# A Nanobody at the Helix-Loop-Helix Surface of an AlpA Family Regulator

The surface covered here belongs to a bacterial AlpA family phage regulatory protein. Two helices joined by a short loop form most of it, and a neighbouring patch mixes leucines with tyrosine and arginine. The binder is a nanobody of 126 residues, numbered sequentially along its chain, as is the target. All structures and binding outcomes described here come from computation, not measurement.

Target sequence: MRNRLLRSAVMDQRTPYKRERRRELEKLGLHPPRIMLSARCAVWLEQEVDRWQAALAAGCNESEVRELVGRMVAEREQGKTSA

Starting nanobody: QVQLQESGGGLVQAGGSLTLSCAVSGLTSSINAVGWFRQAPGKEREFVAAILIILGITYYTDSVKGRFTISRDNAKNTVFLQMNSLKPEDTAVYYCAAPSPSKGSNVYRAESYDYWGQGTQVTVSS

Backbone model:
């Protein structure tokens, strides 16, 4: 399954957050964490952003969003070890 | 313990505006959402609007979309419901509510909210 990588411009279009607020939310565990391809190139996994947006649309509260983001991080670690 | 107190209700003519306030006190650092519900006589309590406190995402029932705006004070202890273009069918007792931090929740459903204000009457005359 292909995981599409989203750049900052697409994230600015898809979310109501500017770059600084997005960083804050990532630190709080309320937003899918970025992947740094280089010192100045951040990307997000589209599959994770889709799951996150669906949870918000369904009315999940911030406690549930933190749990979802935690699962995303755990899944990334499992993918690293399964290769 | 969290305590919620509504204010700002009253009588207004159709087409008019009101701003409701929900003052939140007590253990406020555990509040992650505030919802507004309303109950007209003889009807069930229905969802109106909600806001997620940190994420800032807002939700509205279809009948108020474009007319009502939920927001919060930057000091984070007060949530507002700005009601514009009021209609007689908006007449109800309006309640603000908050979930407990441990409860899995759907912001749309009253069952997700554990703390409730006493309510404030909004009456819209034709």

The nanobody's CDR3 runs along the target's loop, Gly59 to Asn61, while CDR1 and CDR2 meet Glu62 at the start of the following helix. Each design adds one mutation to the running best, which at first is the starting nanobody.

## CDR2 against Asn61 and Glu62

The first design puts tryptophan in place of the binder's Leu52, and the predicted outcome is a steep decline in binding. Leucine rests against the target's Asn61 and Glu62, whereas the variant has no reliably placed complex. The large indole may simply not fit. Leucine stays.

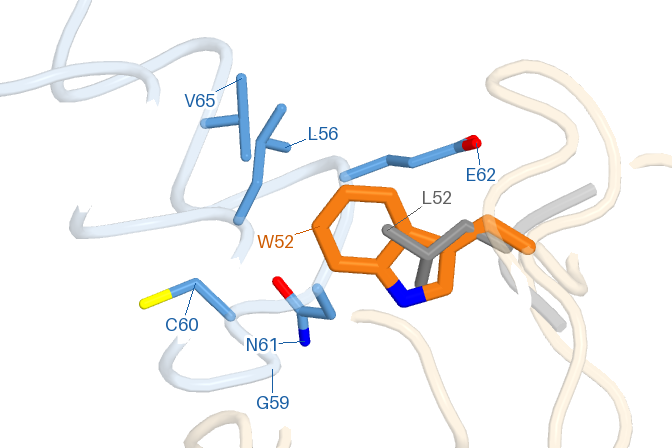
Tryptophan in place of Leu52 near target Asn61 and Glu62, with the old side chain gray, the new one orange and target residues blue. Each close-up shows one of several predicted models, with close polar atoms joined by dashes; the description keeps to bonds found in a majority of the models.

With isoleucine in place of Leu52, the nanobody is expected to bind much worse. Again its position on the target is uncertain, and the mutation is dropped. Isoleucine matches leucine in size but branches nearer the backbone, which suggests that shape matters as well as bulk.

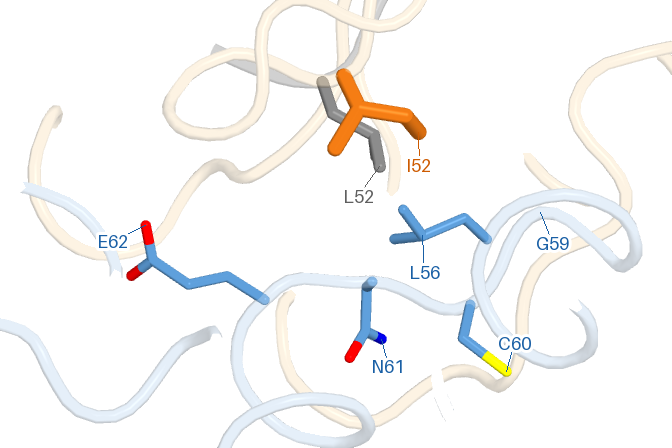
Isoleucine in place of Leu52, with target Leu56 and Gly59 to Glu62.

When phenylalanine is introduced in place of Leu52, the modelled complex is far weaker. No dependable arrangement emerges, so leucine is retained. Hydrophobic character alone seems insufficient against the target's Asn61 and Glu62.

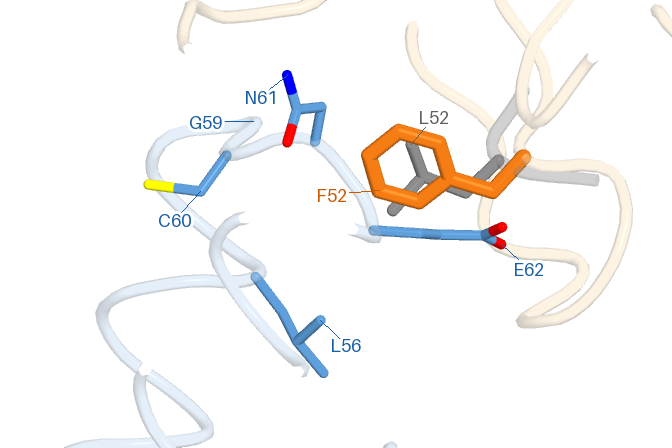
Phenylalanine in place of Leu52, near target Gly59, Asn61 and Glu62.

## CDR3 at the edge of the loop

Next to the running best, a design with threonine in place of the binder's Asn106 is predicted to bind better. Asparagine makes a hydrogen bond to the backbone of target Ala58; threonine gives this up and lies against Gly59. Glycine leaves the target's backbone exposed, and close packing there may be worth more than the polar contact. This design becomes the running best.

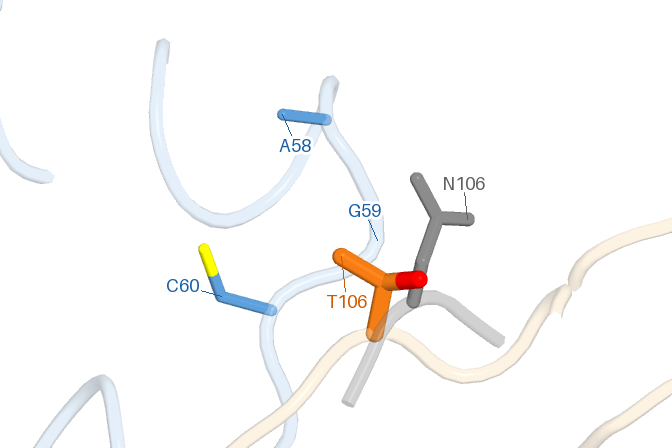
Threonine in place of Asn106, with target Ala58, Gly59 and Cys60.

## CDR2 and the leucine patch

With leucine in place of the binder's Ile54, predicted binding appears unchanged. Both residues touch target Leu30 and Glu62, and both hydrogen-bond through their backbone to Arg21 and Glu62. The binder's Leu55 picks up a contact with target Val65. Backbone bonds need no particular branching, which may explain the tolerance. Ile54 remains.

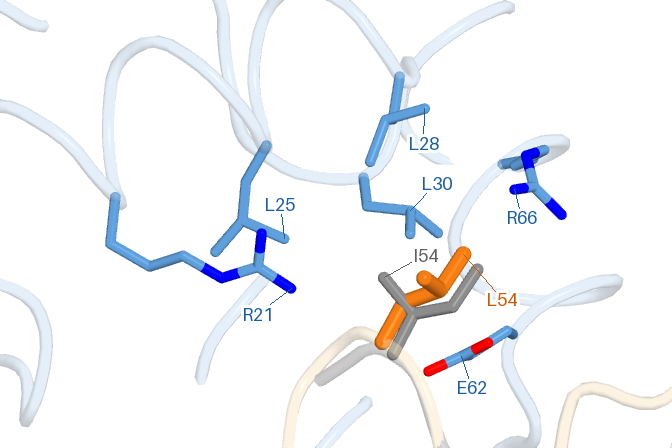
Leucine in place of Ile54, near target Arg21, Leu30 and Glu62.

The next mutation is methionine in place of the binder's Leu55, and the computed outcome is essentially no change. Backbone hydrogen bonds to target Tyr17 and Glu62 persist, as does packing against Leu30 and Glu62. The flexible side chain trades contact with the target's Tyr17 and Leu25 for its Trp52, Leu56 and Val65, while the binder's Arg72 comes near the similarly charged target Arg21. Gains and losses seem to cancel, and Leu55 is kept.

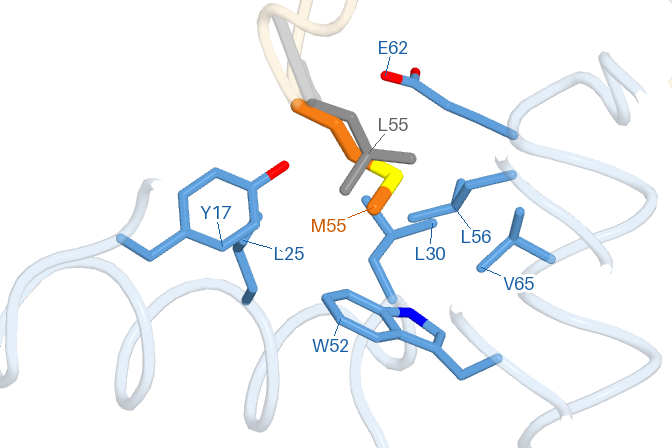
Methionine in place of Leu55, among target Tyr17, Leu25, Leu30, Trp52, Leu56, Glu62 and Val65.

## CDR1 beside Glu62

If lysine is put in place of the binder's Asn32, binding is predicted to be worse. Asparagine sits against target Glu62, but lysine only grazes it and forms no salt bridge, despite the opposite charge. The binder's Leu55 also loses its packing against target Tyr17. The shorter residue probably fits better, and it stays.

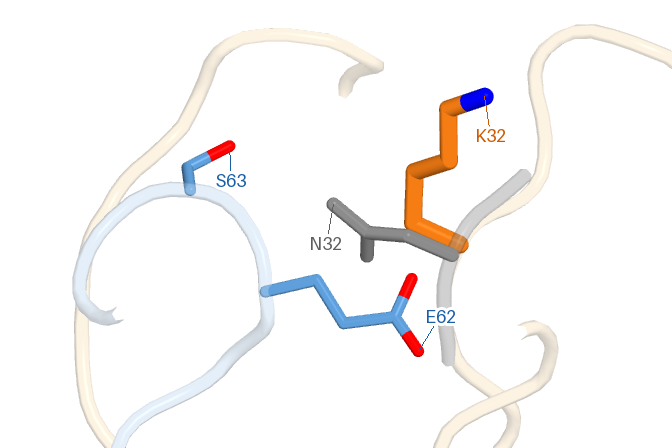
Lysine in place of Asn32, with target Glu62 and Ser63.

## CDR3 over Gly59 and Ser63

When arginine is introduced in place of the binder's Val107, the predicted complex is much weaker. Valine lies on target Gly59, and their backbones share a hydrogen bond. With arginine the complex cannot be placed with confidence, perhaps because so close an approach cannot accommodate a long, charged side chain. The mutation is discarded.

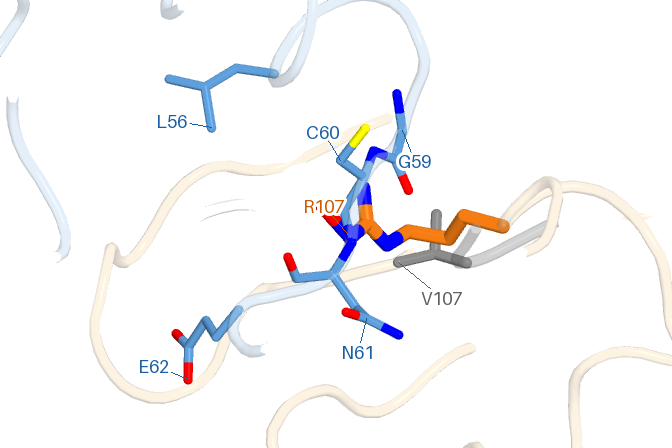
Arginine in place of Val107, near target Leu56 and Gly59 to Glu62.

Compared with the running best, a design with alanine in place of the binder's Thr106 binds worse in the prediction. Alanine scarcely reaches target Ala58 and Gly59. The binder's Tyr108 also loses contact with Gly59, and its Ser105 loses a bond to the backbone of target Asn61, although Leu55 gains contact with target Val65. Threonine, which is retained, may help seat this stretch of CDR3.

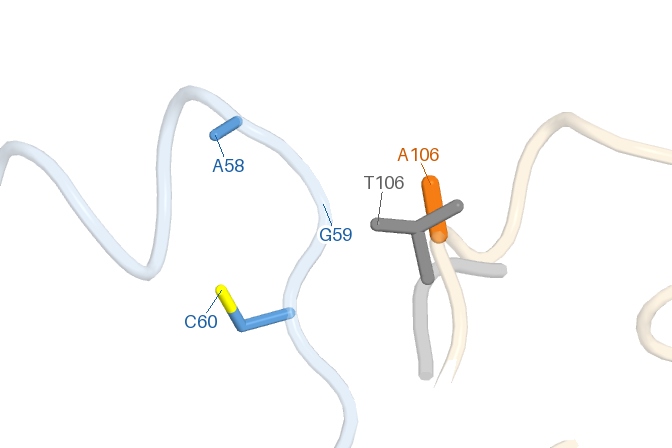
Alanine in place of Thr106, with target Ala58, Gly59 and Cys60.

Computed binding with arginine in place of the binder's Ser102 looks about the same. Either residue merely brushes target Ser63, so the added charge finds no evident partner. Serine stays.

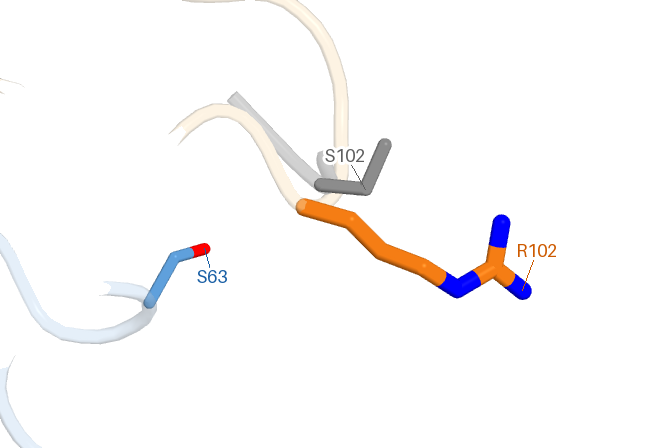
Arginine in place of Ser102, with target Ser63.

## Position 52 of CDR2

Another design carries asparagine in place of the binder's Leu52, and the predicted outcome is a large decline. Although leucine's partners on the target, Asn61 and Glu62, are polar, a polar residue of similar size yields no trustworthy complex. With the other three substitutions, this suggests a need for both leucine's shape and its nonpolar surface, though no reliable contacts are available to confirm it. Leu52 is kept.

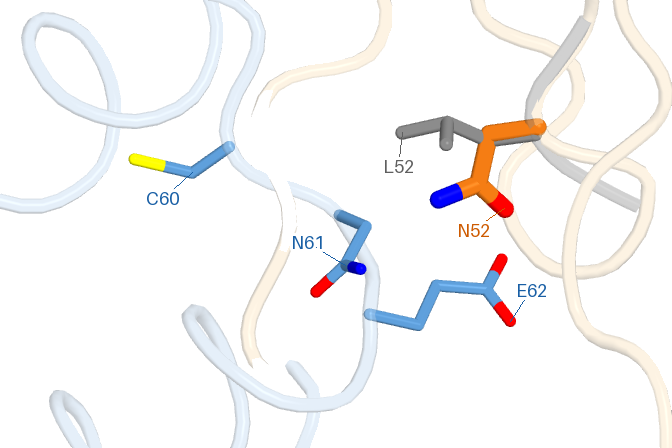
Asparagine in place of Leu52, laid onto the earlier design's pose, with target Cys60, Asn61 and Glu62.

## CDR3 along the loop and the acidic helix

Given arginine in place of Gly104, the nanobody is expected to bind better. Glycine makes only glancing contact with target Asn61, Ser63 and Glu64. Arginine lies along Ser63, Glu64 and Glu67 and forms a salt bridge with Glu64. The gain plausibly comes from covering more of the helix while complementing its charge. This design becomes the running best.

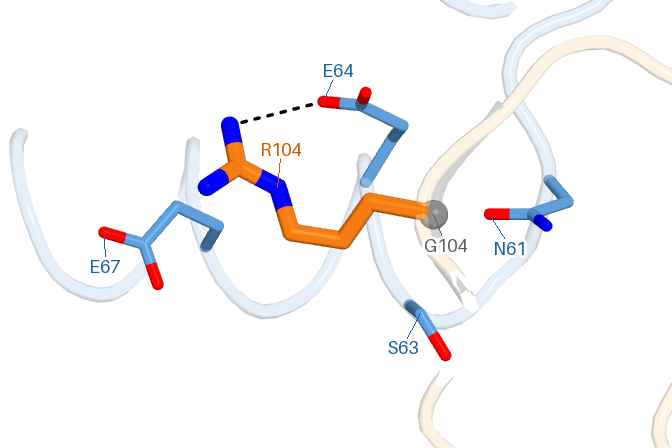
Arginine in place of Gly104, with target Asn61, Ser63, Glu64 and Glu67.

When tyrosine is introduced in place of the binder's Thr106, the modelled complex is about as tight as before. The ring extends the contact from target Gly59 to Ala58 and Cys60, and the binder's Val107 now touches target Asn61. However, the binder's Pro101 loses its backbone hydrogen bond to target Ser63, which may offset the extra packing. Threonine remains.

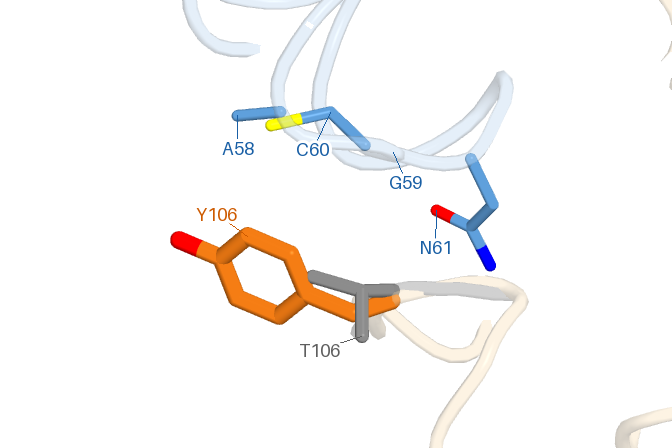
Tyrosine in place of Thr106, with target Ala58 to Asn61.

Against the running best, a design with glycine in place of the binder's Ser105 is predicted to bind better. Serine bonds to target Asn61 through its backbone alone. Glycine preserves those hydrogen bonds and adds one to target Glu64, while the backbone of the binder's Lys103 gains one to target Ser63. Removing the side chain probably lets CDR3 settle more closely. The mutation is carried forward.

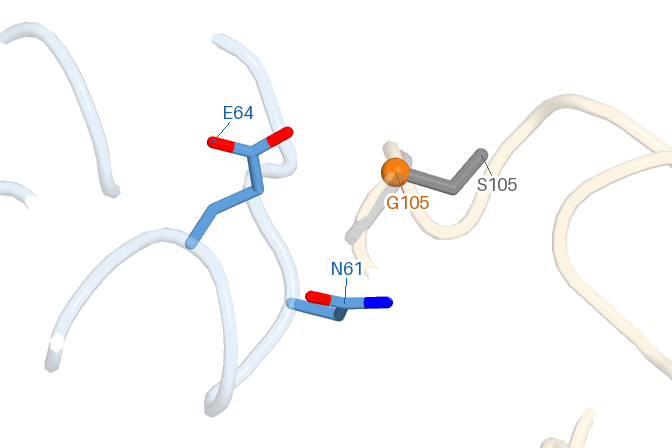
Glycine in place of Ser105, with target Asn61 and Glu64.

With tyrosine in place of the binder's Ser102, predicted binding seems unaltered. Like serine and arginine, the ring hardly meets target Ser63, suggesting that this side chain contributes little to the interface. Serine is retained.

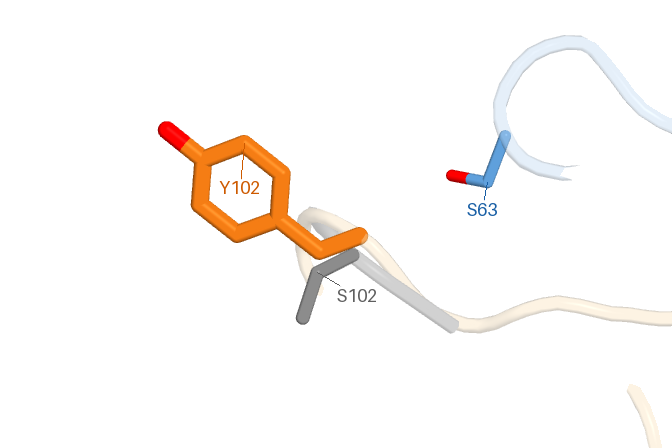
Tyrosine in place of Ser102, with target Ser63.

## CDR1 and the charges of the helix

Arginine is put in place of the binder's Asn32, and the computed outcome is a decline. Packing against target Glu62 disappears, and the new charge lies near target Arg66. The binder's Arg104 gains a salt bridge with target Glu67, evidently without compensating. Lysine and arginine both give up the close contact with Glu62, a likely shared cause, and repulsion may add to it here. Asn32 stays.

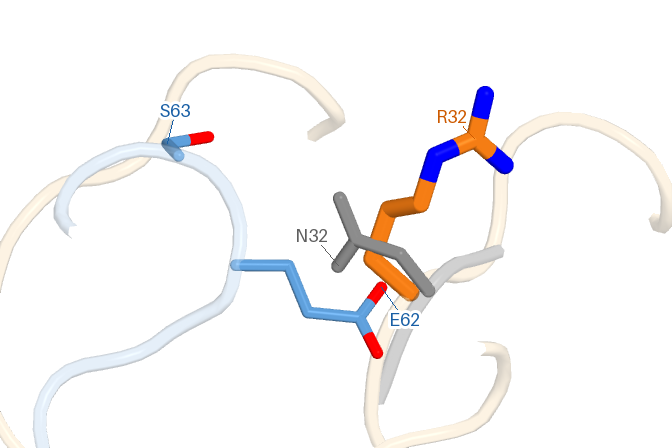
Arginine in place of Asn32, with target Glu62 and Ser63.

## The assembled interface

The best design overall carries three CDR3 mutations: arginine in place of Gly104, glycine in place of Ser105 and threonine in place of Asn106. It is predicted to bind far better than the starting nanobody, with a confidently modelled interface, even though its Arg104 lies near the like charge of target Arg71.

Final nanobody: QVQLQESGGGLVQAGGSLTLSCAVSGLTSSINAVGWFRQAPGKEREFVAAILIILGITYYTDSVKGRFTISRDNAKNTVFLQMNSLKPEDTAVYYCAAPSPSKRGTVYRAESYDYWGQGTQVTVSS

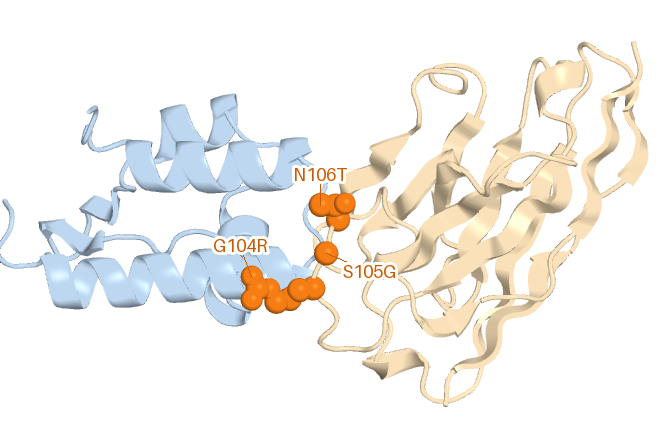
The final complex, with the target pale blue, the binder pale orange and side chains that differ from the start as orange spheres.

## What this target asks of a binder

The predictions favor a CDR3 that follows the target's backbone closely. Val107 and Tyr108 of the binder cover target Gly59, and position 106 does best with a side chain that packs there too: threonine suffices, and tyrosine adds no net benefit. Glycine suits position 105, where the backbone does the bonding, and arginine at 104 pairs with target Glu64.

Around target Glu62, they favor leucine at binder position 52 and the compact asparagine at 32. Binder positions 54 and 55 supply backbone hydrogen bonds and tolerate the similar hydrophobic side chains tried, while position 102 appears indifferent.

The changes to avoid are replacing Leu52, even with its isomer, shrinking position 106 to alanine, and placing long basic side chains at 32 or 107. Although this surface carries several glutamates, added positive charge is predicted to help only where it reaches one and packs alongside it.